Biochemist: The target is nitrogen regulatory protein P-II from Entomospira.

Target sequence: MSQQEKLYRIEIIANQAVRDEIIKEFTVIGCNHYTEIPLAYGKGRQEPKQGDSIWPETNIILIIYANHKTLLDIKSAIAIIKETFPHEGIKMFVLEQS

Starting antibody Fv, numbered sequentially along each chain: VH: DVQLQESGPSLVKPSQTLSLTCSVTGDSISTDAWSWIRKFPGNRLEYMGFVNYLNSTRYNPSLKSRISITRDTSKNQYYLDLNSVTTEDTATYYCANHGNDYWGQGTLVTVSA VL: DIVLTQSPATLSVTPGNSVSLSCRASQSVDEYLHWYQQKSHESPRLLIKYAEYLESGIPSRFSGSGSGTDFTLSINSVETEDFGMYFCQQGLSTPRTFGGGTKLEIK

Predicted complex (target, then binder):
């Protein structure tokens, strides 16, 4: 199997505040096949903002099965969003399918 | 194919503002993020900052409040303004997209009295 | 700022031999390490992104490896067109930073 034929499972756990930006980038790169878990609760490392009510941090989870090219396109798109919104939590996990 | 080209003065006096334009063809600057990078004499590269599709900017802290990167999507151009220049700002200035797979040819700017 | 230290500063090689260039980060940059080539009077050219992924159009004699703090660019069977400067760059932390470069020159 060449490396170009490898498949990946990609999980993105992101603060709901950047959900729309991520989906917009997926459209731009042609990443049309993903599963969204639209509401997930988790313990974040971000401190509550001054003056805000205390709420659990809310996230989305995106699950994508992708080839090598799409993996690199997603990495680039997430990099832009992380640099644009450095205080919002975004984590990406990549597993190569064996 | 995407092409970037820098334009602006090659000589700027100390204390003035260095202003450069990057003209982009073959893609729209309404998407992606667009950056400025400079190379000093002696081959040291410095990433200066970017502006993205939301008009959000991130600057190298070493440039603090001296730098401004803006864009004009109707002209498909983005700009560098660097205030209060000194001879230490003499460098070749490059524009590049965020992934840095497309670079302009670079323009040498000399800061001299 | 994340400091990238490249070694050696200069590497002299006879065409046909293989070389490895080192880039060490002052703290982990995960896989967000990219390699560029710059020949005299030219703009930088992206060779490898995310430590190991070869950019389209780059010859397969180039390869990259590493993660975290230690990274290597390898060139198998160096060709005369490969001589020039090589830079690493991290893209994990703002500001993005470059290494000081390795000059690859003919022996």
């Amino acid at each position: 199997m060449s490396q170009q034929e490898k498949l990946y499972r990609i999980e993105i756990i992101a603060n709901q505040a950047v959900r729309d930006e991520i989906i917009k980038e997926f459209t731009v790169i042609g990443c049309n096949h993903y599963t969204e878990i639209p509401l997930a609760y988790g313990k974040g490392r971000q401190e509550p903002k001054q003056g805000d009510s205390i709420w659990p941090e809310t996230n989305i989870i995106l699950i994508i099965y992708a080839n090598h090219k799409t993996l690199l396109d997603i990495k680039s798109a997430i990099a832009i969003i992380k640099e644009t919104f450095p205080h919002e939590g975004i984590k990406m996990f990549v597993l190569e399918q064996s | 194919d995407v092409q970037l080209q820098e334009s602006g003065p090659s000589l700027v006096k100390p204390s003035q503002t260095l202003s450069l334009t990057c003209s982009v063809t073959g893609d729209s600057i309404s998407t992606d993020a667009w950056s400025w990078i400079r190379k000093f004499p002696g081959n040291r590269l410095e990433y200066m900052g970017f502006v993205n599709y939301l008009n959000s900017t991130r600057y190298n802290p070493s440039l603090k409040s001296r730098i401004s990167i803006t864009r004009d999507t109707s002209k498909n151009q983005y700009y560098l303004d660097l205030n209060s220049v000194t001879t230490e700002d003499t460098a070749t200035y490059y524009c590049a997209n965020h992934g840095n797979d497309y670079w302009g040819q670079g323009t040498l700017v000399t800061v001299s009295a | 700022d994340i400091v990238l230290t490249q070694s050696p500063a200069t590497l002299s090689v006879t065409p046909g031999n293989s070389v490895s260039l080192s880039c060490r980060a002052s703290q982990s940059v995960d896989e967000y390490l990219h390699w560029y080539q710059q020949k005299s009077h030219e703009s930088p050219r992206l060779l490898i992104k995310y430590a190991e992924y070869l950019e389209s159009g780059i010859p397969s004699r180039f390869s990259g490896s590493g993660s975290g703090t230690d990274f290597t660019l390898s060139i198998n069977s160096v060709e005369t067109e490969d001589f020039g400067m090589y830079f690493c760059q991290q893209g994990l932390s703002t500001p993005r930073t470059f290494g000081g470069g390795t000059k690859l020159e003919i022996k």

All structures and binding outcomes here are computational predictions, not measurements.

Can you tell me whether heavy-chain Tyr53Asp with light-chain Tyr50Leu improves or worsens binding?

Structural biologist: It worsens predicted binding, so the starting design remains our reference. Heavy-chain Tyr53 rests against target Lys24, Glu25 and Ile80 and hydrogen-bonds to Glu25. Light-chain Tyr50 meets target Lys75 and the Ser76 backbone. The candidate cannot be placed reliably, but losing both rings and putting an acid near Glu25 are plausible costs.

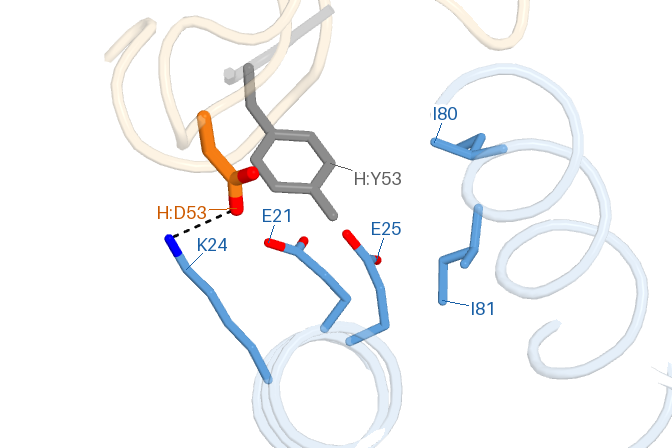
Heavy-chain Tyr53Asp, with the old side chain gray, the new one orange and target residues, including Lys24, Glu25 and Ile80, blue. Only one of the repeated predictions is pictured each time, with dashes for its possible hydrogen bonds; the description keeps to bonds found in a majority of the models.

Biochemist: Suppose someone swaps in heavy-chain Asp32Ser and light-chain Tyr32Phe. Is that an upgrade?

Structural biologist: Yes, a predicted upgrade, and this becomes the reference. The antibody shifts: light-chain Tyr32 only grazes target Lys82 and Met92, whereas Phe32 settles against Leu72 and Lys75, whose hydrocarbon portions suit a nonpolar ring. Heavy-chain Ser32 gives up a faint contact with target Ile80. Elsewhere, light-chain Glu31 and Tyr50 gain packing on target Leu72, while heavy-chain Tyr53 loses its hydrogen bond. Either mutation could drive the shift.

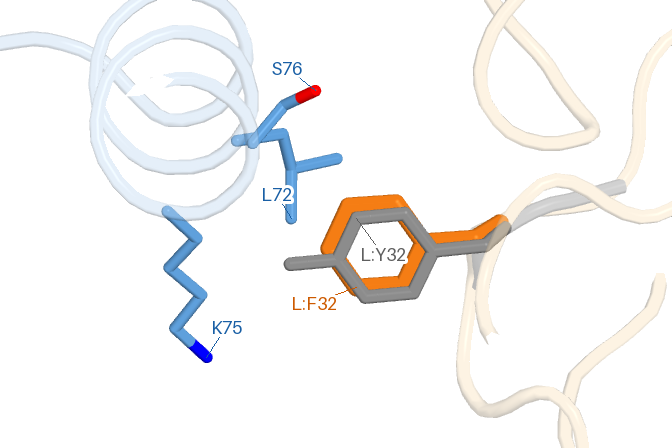
Light-chain Tyr32Phe beside target Leu72, Lys75 and Ser76, with the old binder overlaid on the new pose.

Biochemist: Could heavy-chain Ala33Ser, Ser56Ile and Gly99Tyr, plus light-chain Thr94Ser, boost affinity?

Structural biologist: Yes, they are expected to, and all four carry forward. None of the old heavy-chain residues holds a steady contact. Now Tyr99, in CDR-H3, lies against target Val28, Ile29 and Ile80 and hydrogen-bonds to Glu25, while Ile56 reaches target Thr84. Heavy-chain Ser33 stays unengaged, and light-chain Ser94 preserves a hydrogen bond to target Glu83. The added packing probably helps, though no mutation is isolated.

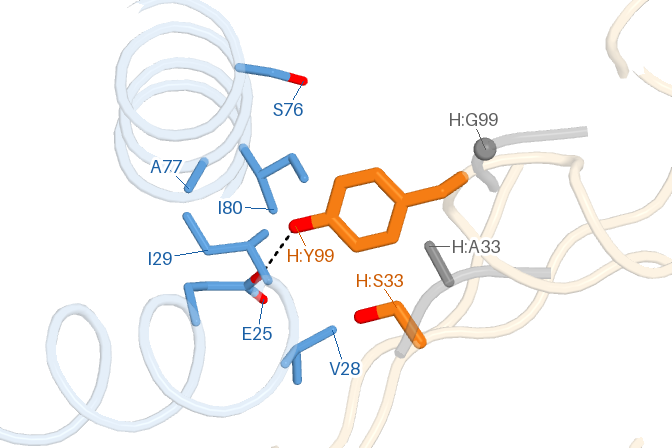
Heavy-chain Gly99Tyr and Ala33Ser with target Glu25, Val28, Ile29 and Ile80.

Biochemist: Do heavy-chain Thr31Val and Tyr99Phe, with light-chain Phe32Trp and Tyr53Gly, improve or worsen binding?

Structural biologist: They greatly worsen it in the prediction, leaving no trustworthy pose. Heavy-chain Phe99 lacks the hydroxyl that bonds to target Glu25, and light-chain Gly53 removes a ring contacting target Gln4, His68 and Lys69. Light-chain Trp32 might also crowd target Leu72 and Lys75. Heavy-chain Thr31 has only a glancing contact with target Val28 to lose.

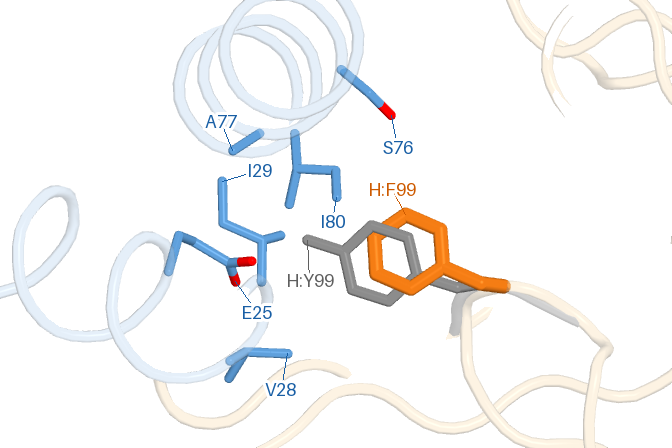
Heavy-chain Tyr99Phe, overlaid on the earlier pose, near target Glu25, Val28 and Ile29.

Biochemist: Would swapping in heavy-chain Ser32Arg and Tyr53Met be an upgrade?

Structural biologist: No, the prediction is more of a wash, and the reference stands. Arg32 brushes target Val28, where serine makes no lasting contact. Tyr53 lies against target Glu21 and Lys24, and Met53 against Lys24 and Glu25, apparently an even trade.

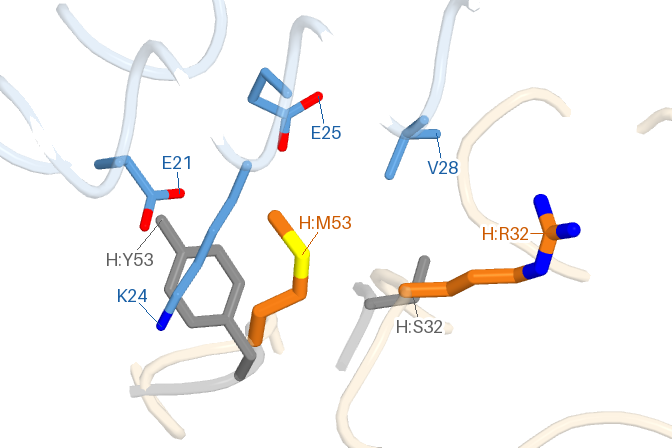
Heavy-chain Tyr53Met and Ser32Arg with target Glu21, Lys24, Glu25 and Val28.

Biochemist: Could heavy-chain Thr31Asn and Arg58Leu, with light-chain Tyr50Trp and Tyr53Arg, strengthen binding?

Structural biologist: No, predicted binding falls sharply. The new contacts are too uncertain to read, but the old ones suggest why. Heavy-chain Arg58 hydrogen-bonds to the backbone of target Glu83 and Thr84, which leucine's side chain cannot do. Light-chain Tyr50 and Tyr53 both lean on target Lys69 and bond to Asp73 and His68, respectively. Heavy-chain Thr31 is peripheral.

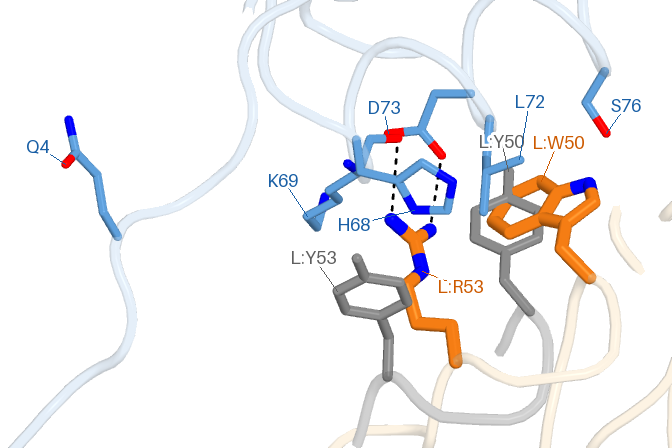
Light-chain Tyr53Arg and Tyr50Trp with target His68, Lys69, Leu72 and Asp73.

Biochemist: Is binding better or worse with heavy-chain Ile56Val and light-chain Phe32Asp, Tyr50Glu and Tyr53Arg?

Structural biologist: Far worse, as modelled, and no dependable pose emerges. The light-chain rings covering the target helix from His68 to Lys75 all become charged groups, which are probably costly to bury around its Leu72. Heavy-chain Val56 also shortens the side chain that reaches target Thr84.

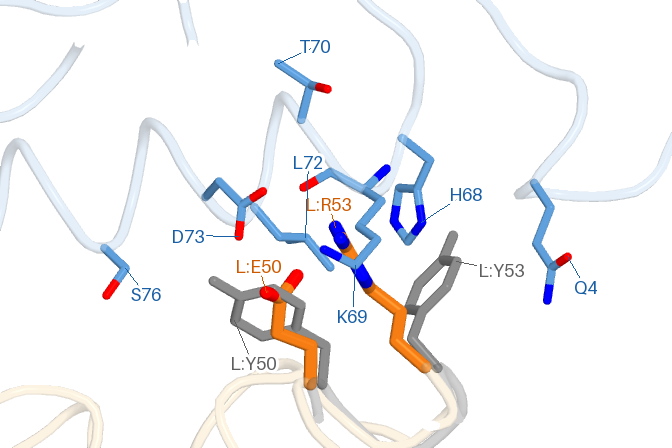
Light-chain Tyr50Glu and Tyr53Arg, overlaid on the earlier pose, near target His68, Lys69, Leu72 and Asp73.

Biochemist: Suppose the mutations are heavy-chain Tyr99Asn and light-chain Tyr50Phe. An upgrade?

Structural biologist: No, a predicted downgrade. Heavy-chain Asn99 merely skims target Ser76, giving up the Glu25 bond and the hydrophobic patch. Light-chain Phe50 keeps target Leu72 and picks up Lys75, but has no hydroxyl for Asp73. A new salt bridge between light-chain Arg96 and target Glu83 seemingly cannot compensate.

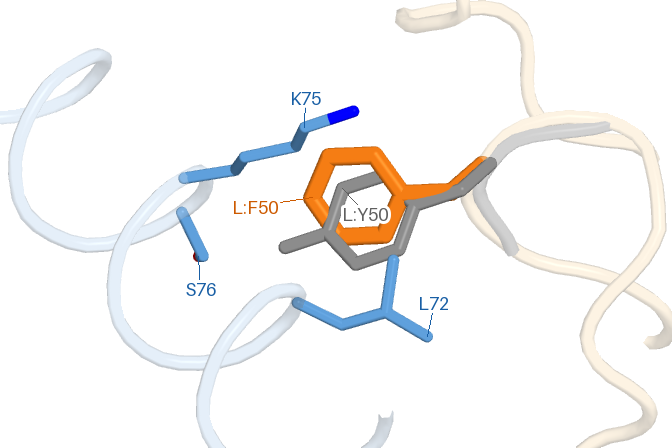
Light-chain Tyr50Phe beside target Leu72, Lys75 and Ser76, with the old binder overlaid on the new pose.

Biochemist: Could heavy-chain Leu54Ser and Tyr99Arg, plus light-chain Glu52Arg and Ser94Ala, boost affinity?

Structural biologist: No, computed affinity stays about level, so none is kept. Heavy-chain Arg99 forms a salt bridge with target Glu25, bonds to Ser76 and lies along Ile29 and Ile80, plausibly replacing tyrosine's nonpolar body and polar tip. Heavy-chain Ser54 trades packing on target Glu21 and Phe85 for a Glu21 hydrogen bond. Light-chain position 52 switches its bond from target Gln4 to His68, and light-chain Ala94 touches target Glu83 without serine's bond.

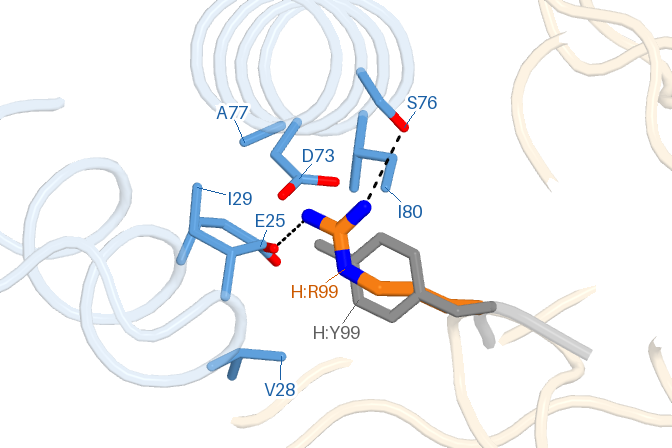
Heavy-chain Tyr99Arg with target Glu25, Ile29, Ser76 and Ile80.

Biochemist: Can you tell me whether heavy-chain Thr31Ser, Ser32Arg, Tyr53Met and His98Val help or hurt?

Structural biologist: They improve predicted binding and give us a new reference. Met53 spans target Lys24, Glu25 and Val28, where tyrosine covers Glu21 and Lys24. Ser31 and Arg32 only graze Val28, and Val98 replaces histidine against target Ile80, which heavy-chain Phe50 now reaches too. Since Ser32Arg with Tyr53Met looks neutral, the other mutations probably matter, perhaps in combination with that pair. Valine is a plausible hydrophobic match for Ile80.

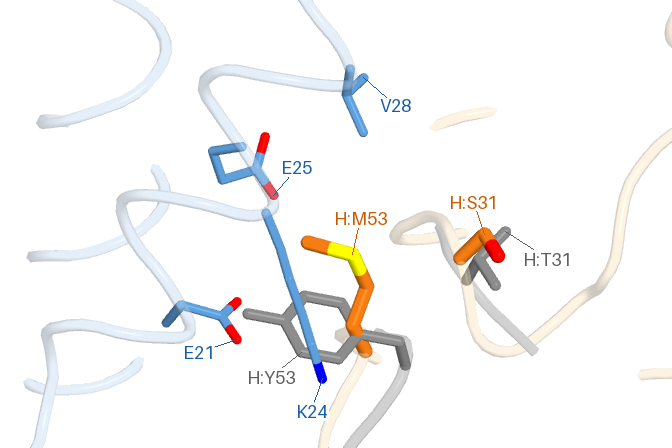
Heavy-chain Tyr53Met and Thr31Ser with target Lys24, Glu25 and Val28.

Biochemist: Would heavy-chain Ser33Glu with Tyr99Phe be an upgrade?

Structural biologist: No, a large predicted downgrade. Phe99 keeps target Ile29 and meets Asp73, but loses Val28, Ala77 and the Glu25 bond. Ser33 sits near target Glu25, so an acid there may be repelled; Glu33 ends up just brushing target Ile80. Heavy-chain Phe50 also loses its packing on target Ile80 and Glu83.

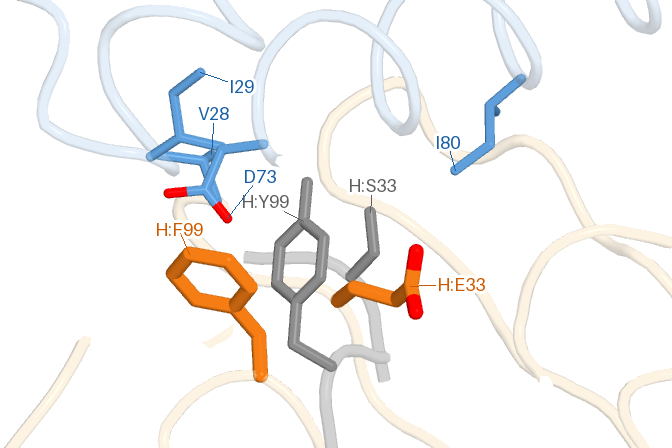
Heavy-chain Tyr99Phe and Ser33Glu near target Ile29, Asp73 and Ile80, with the old binder overlaid on the new pose.

Biochemist: Could heavy-chain Tyr99Phe with light-chain Phe32Leu, Tyr50Arg and Ser94Ile tighten binding?

Structural biologist: No, it is expected to weaken greatly. Heavy-chain Phe99 and light-chain Ile94 still pack, but forfeit hydrogen bonds to target Glu25 and Glu83. Light-chain Leu32 keeps target Lys75 while exchanging Leu72 for Ser76. Light-chain Arg50 forms a salt bridge with target Asp73 but brings positive charge close to Lys69, which may offset that gain.

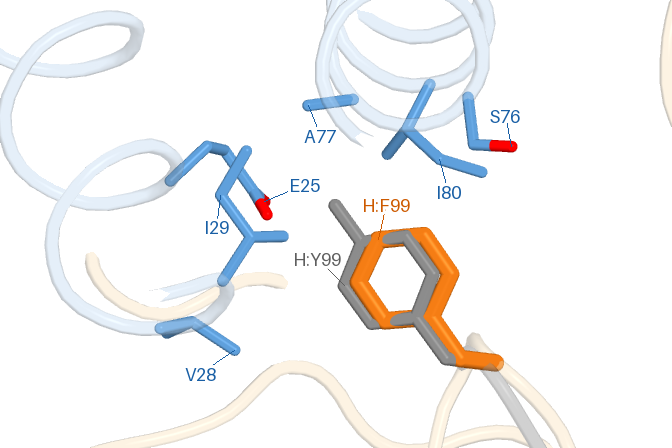
Heavy-chain Tyr99Phe with target Glu25, Val28, Ile29 and Ile80.

Biochemist: Do heavy-chain Leu54Ile, Ile56Thr and Tyr99Leu, plus light-chain Phe32Tyr, improve or worsen things?

Structural biologist: They worsen modelled binding severely. Heavy-chain Leu99 hardly reaches target Val28 and cannot bond to Glu25, suggesting that hydrophobicity alone is insufficient there. Heavy-chain Thr56 keeps target Thr84 but loses Phe85, while heavy-chain Ile54 gains packing on both. Light-chain Tyr32 retains phenylalanine's contacts.

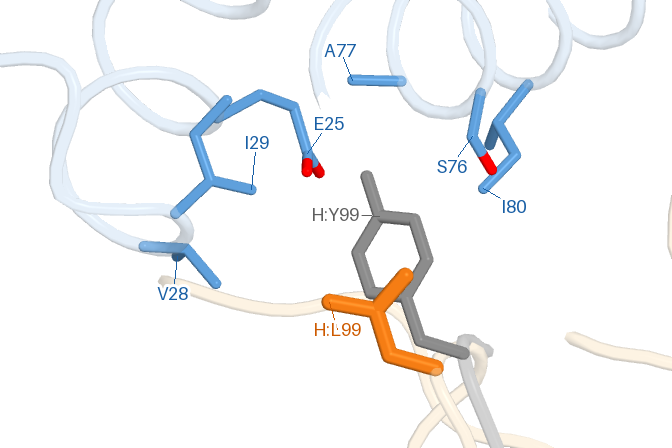
Heavy-chain Tyr99Leu with target Glu25, Val28, Ile29 and Ala77.

Biochemist: Suppose someone swaps in heavy-chain Asn52Ser and Val98Ile with light-chain Phe32Met and Arg96Thr. An upgrade?

Structural biologist: No, a computed downgrade. Heavy-chain Ser52 loses asparagine's bond to target Glu21. Heavy-chain Ile98, although larger than valine, comes away from target Ile80, and light-chain Thr96 loses a faint contact there. Light-chain Met32 still covers target Leu72 and Lys75. Heavy-chain Phe50 and Tyr99 also lose contacts, suggesting a more widely disturbed fit.

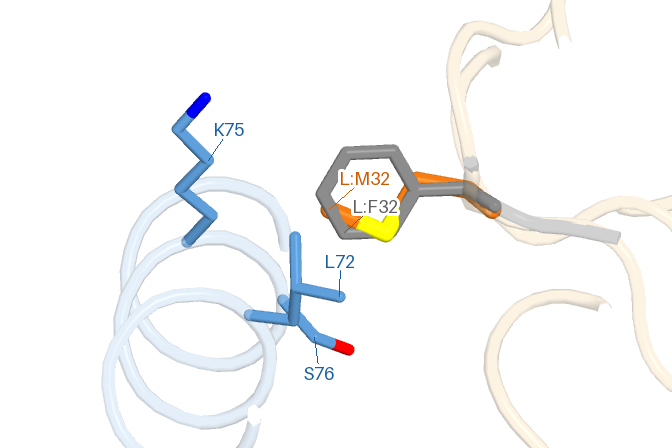
Light-chain Phe32Met with target Leu72, Lys75 and Ser76.

Biochemist: Could heavy-chain Ile56Lys and light-chain Tyr50Ile boost affinity?

Structural biologist: No, they reduce predicted affinity. Heavy-chain Lys56 holds target Thr84 but lets go of Phe85. Light-chain Ile50 retains only target Leu72, without the Lys69 packing or Asp73 bond. Either loss could contribute.

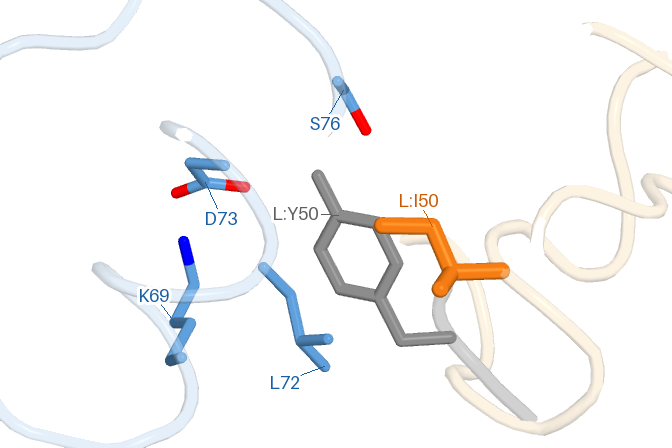
Light-chain Tyr50Ile with target Lys69, Leu72 and Asp73.

Biochemist: Do heavy-chain Asn52Ala and Leu54Ala improve or worsen binding?

Structural biologist: They improve it in the prediction, and both enter the reference. Ala52 exchanges a hydrogen bond to target Glu21 for packing against Thr84. Ala54, like leucine, only skims target Glu21 and Phe85. Smaller side chains may let CDR-H2 sit more comfortably, but the contacts do not clearly explain the gain.

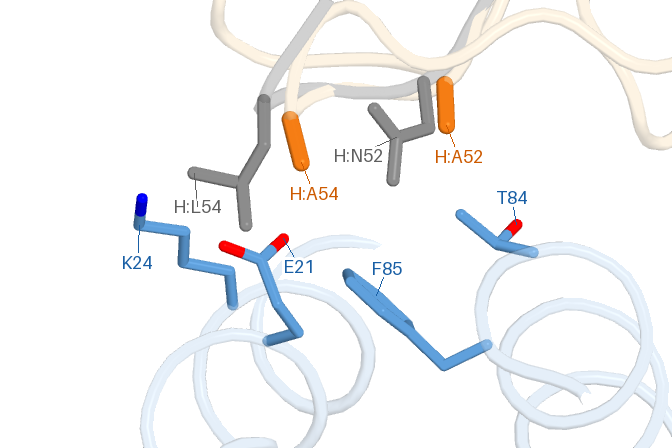
Heavy-chain Asn52Ala and Leu54Ala with target Glu21, Thr84 and Phe85.

Biochemist: Would light-chain Leu92Asn and Ser93Lys be an upgrade?

Structural biologist: No, a predicted wash, so the reference is unchanged. Neither position steadily engages the target before or after, which fits that result.

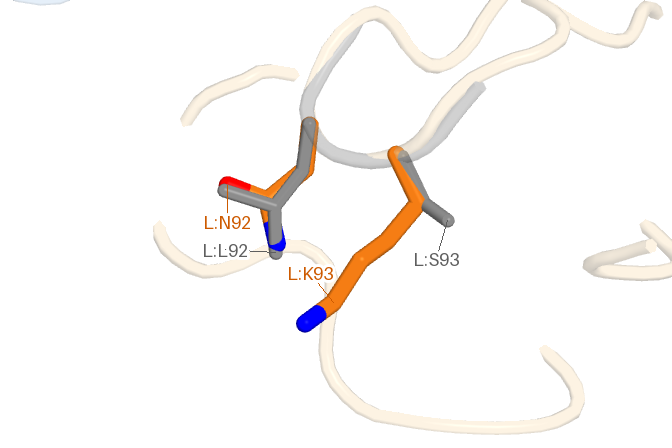
Light-chain Leu92Asn and Ser93Lys, with no target residue near enough to draw.

Biochemist: Which candidate is best overall?

Structural biologist: The one that adds heavy-chain Asn52Ala and Leu54Ala. It also carries heavy-chain Thr31Ser, Asp32Arg (by way of serine), Ala33Ser, Tyr53Met, Ser56Ile, His98Val and Gly99Tyr, with light-chain Tyr32Phe and Thr94Ser. Its predicted binding is far better than the starting design's, and its interface is modelled with confidence.

Its sequence: VH: DVQLQESGPSLVKPSQTLSLTCSVTGDSISSRSWSWIRKFPGNRLEYMGFVAMANITRYNPSLKSRISITRDTSKNQYYLDLNSVTTEDTATYYCANVYNDYWGQGTLVTVSA VL: DIVLTQSPATLSVTPGNSVSLSCRASQSVDEFLHWYQQKSHESPRLLIKYAEYLESGIPSRFSGSGSGTDFTLSINSVETEDFGMYFCQQGLSSPRTFGGGTKLEIK

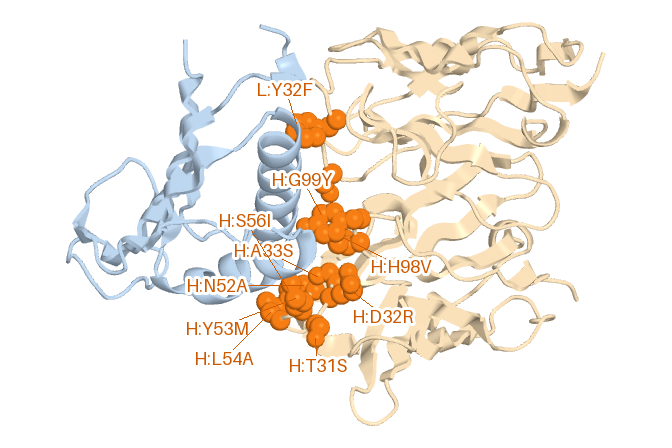
The whole final complex, target pale blue and binder pale orange, with side chains that differ from the start as orange spheres.

Biochemist: So what does this target want from a binder?

Structural biologist: The predictions favor covering three areas, though the mutations come in groups, so preferences at individual positions are inferences.

At target Glu25, Val28, Ile29 and Ile80, they favor a long, polar-tipped side chain at heavy-chain position 99. Tyrosine both packs and bonds to Glu25, and arginine appears tolerated. Nonpolar heavy-chain Phe50, Met53 and Val98 complete that packing.

Along target His68 to Ser76, they favor light-chain aromatics: Phe32 against Leu72 and Lys75, Tyr50 bonding to Asp73 and Ser76, and Tyr53 bonding to His68. Light-chain Glu31 and Lys49 add polar contacts.

At target Glu83 to Phe85, they favor hydrogen bonds from heavy-chain Arg58 and light-chain Ser94, hydrophobic packing from heavy-chain Ile56, and small residues at heavy-chain positions 52 and 54.

They disfavor candidates that replace light-chain Tyr50 or Tyr53, crowd charges around target Leu72, or put phenylalanine, leucine or asparagine at heavy-chain position 99. An acid near target Glu25 also looks risky.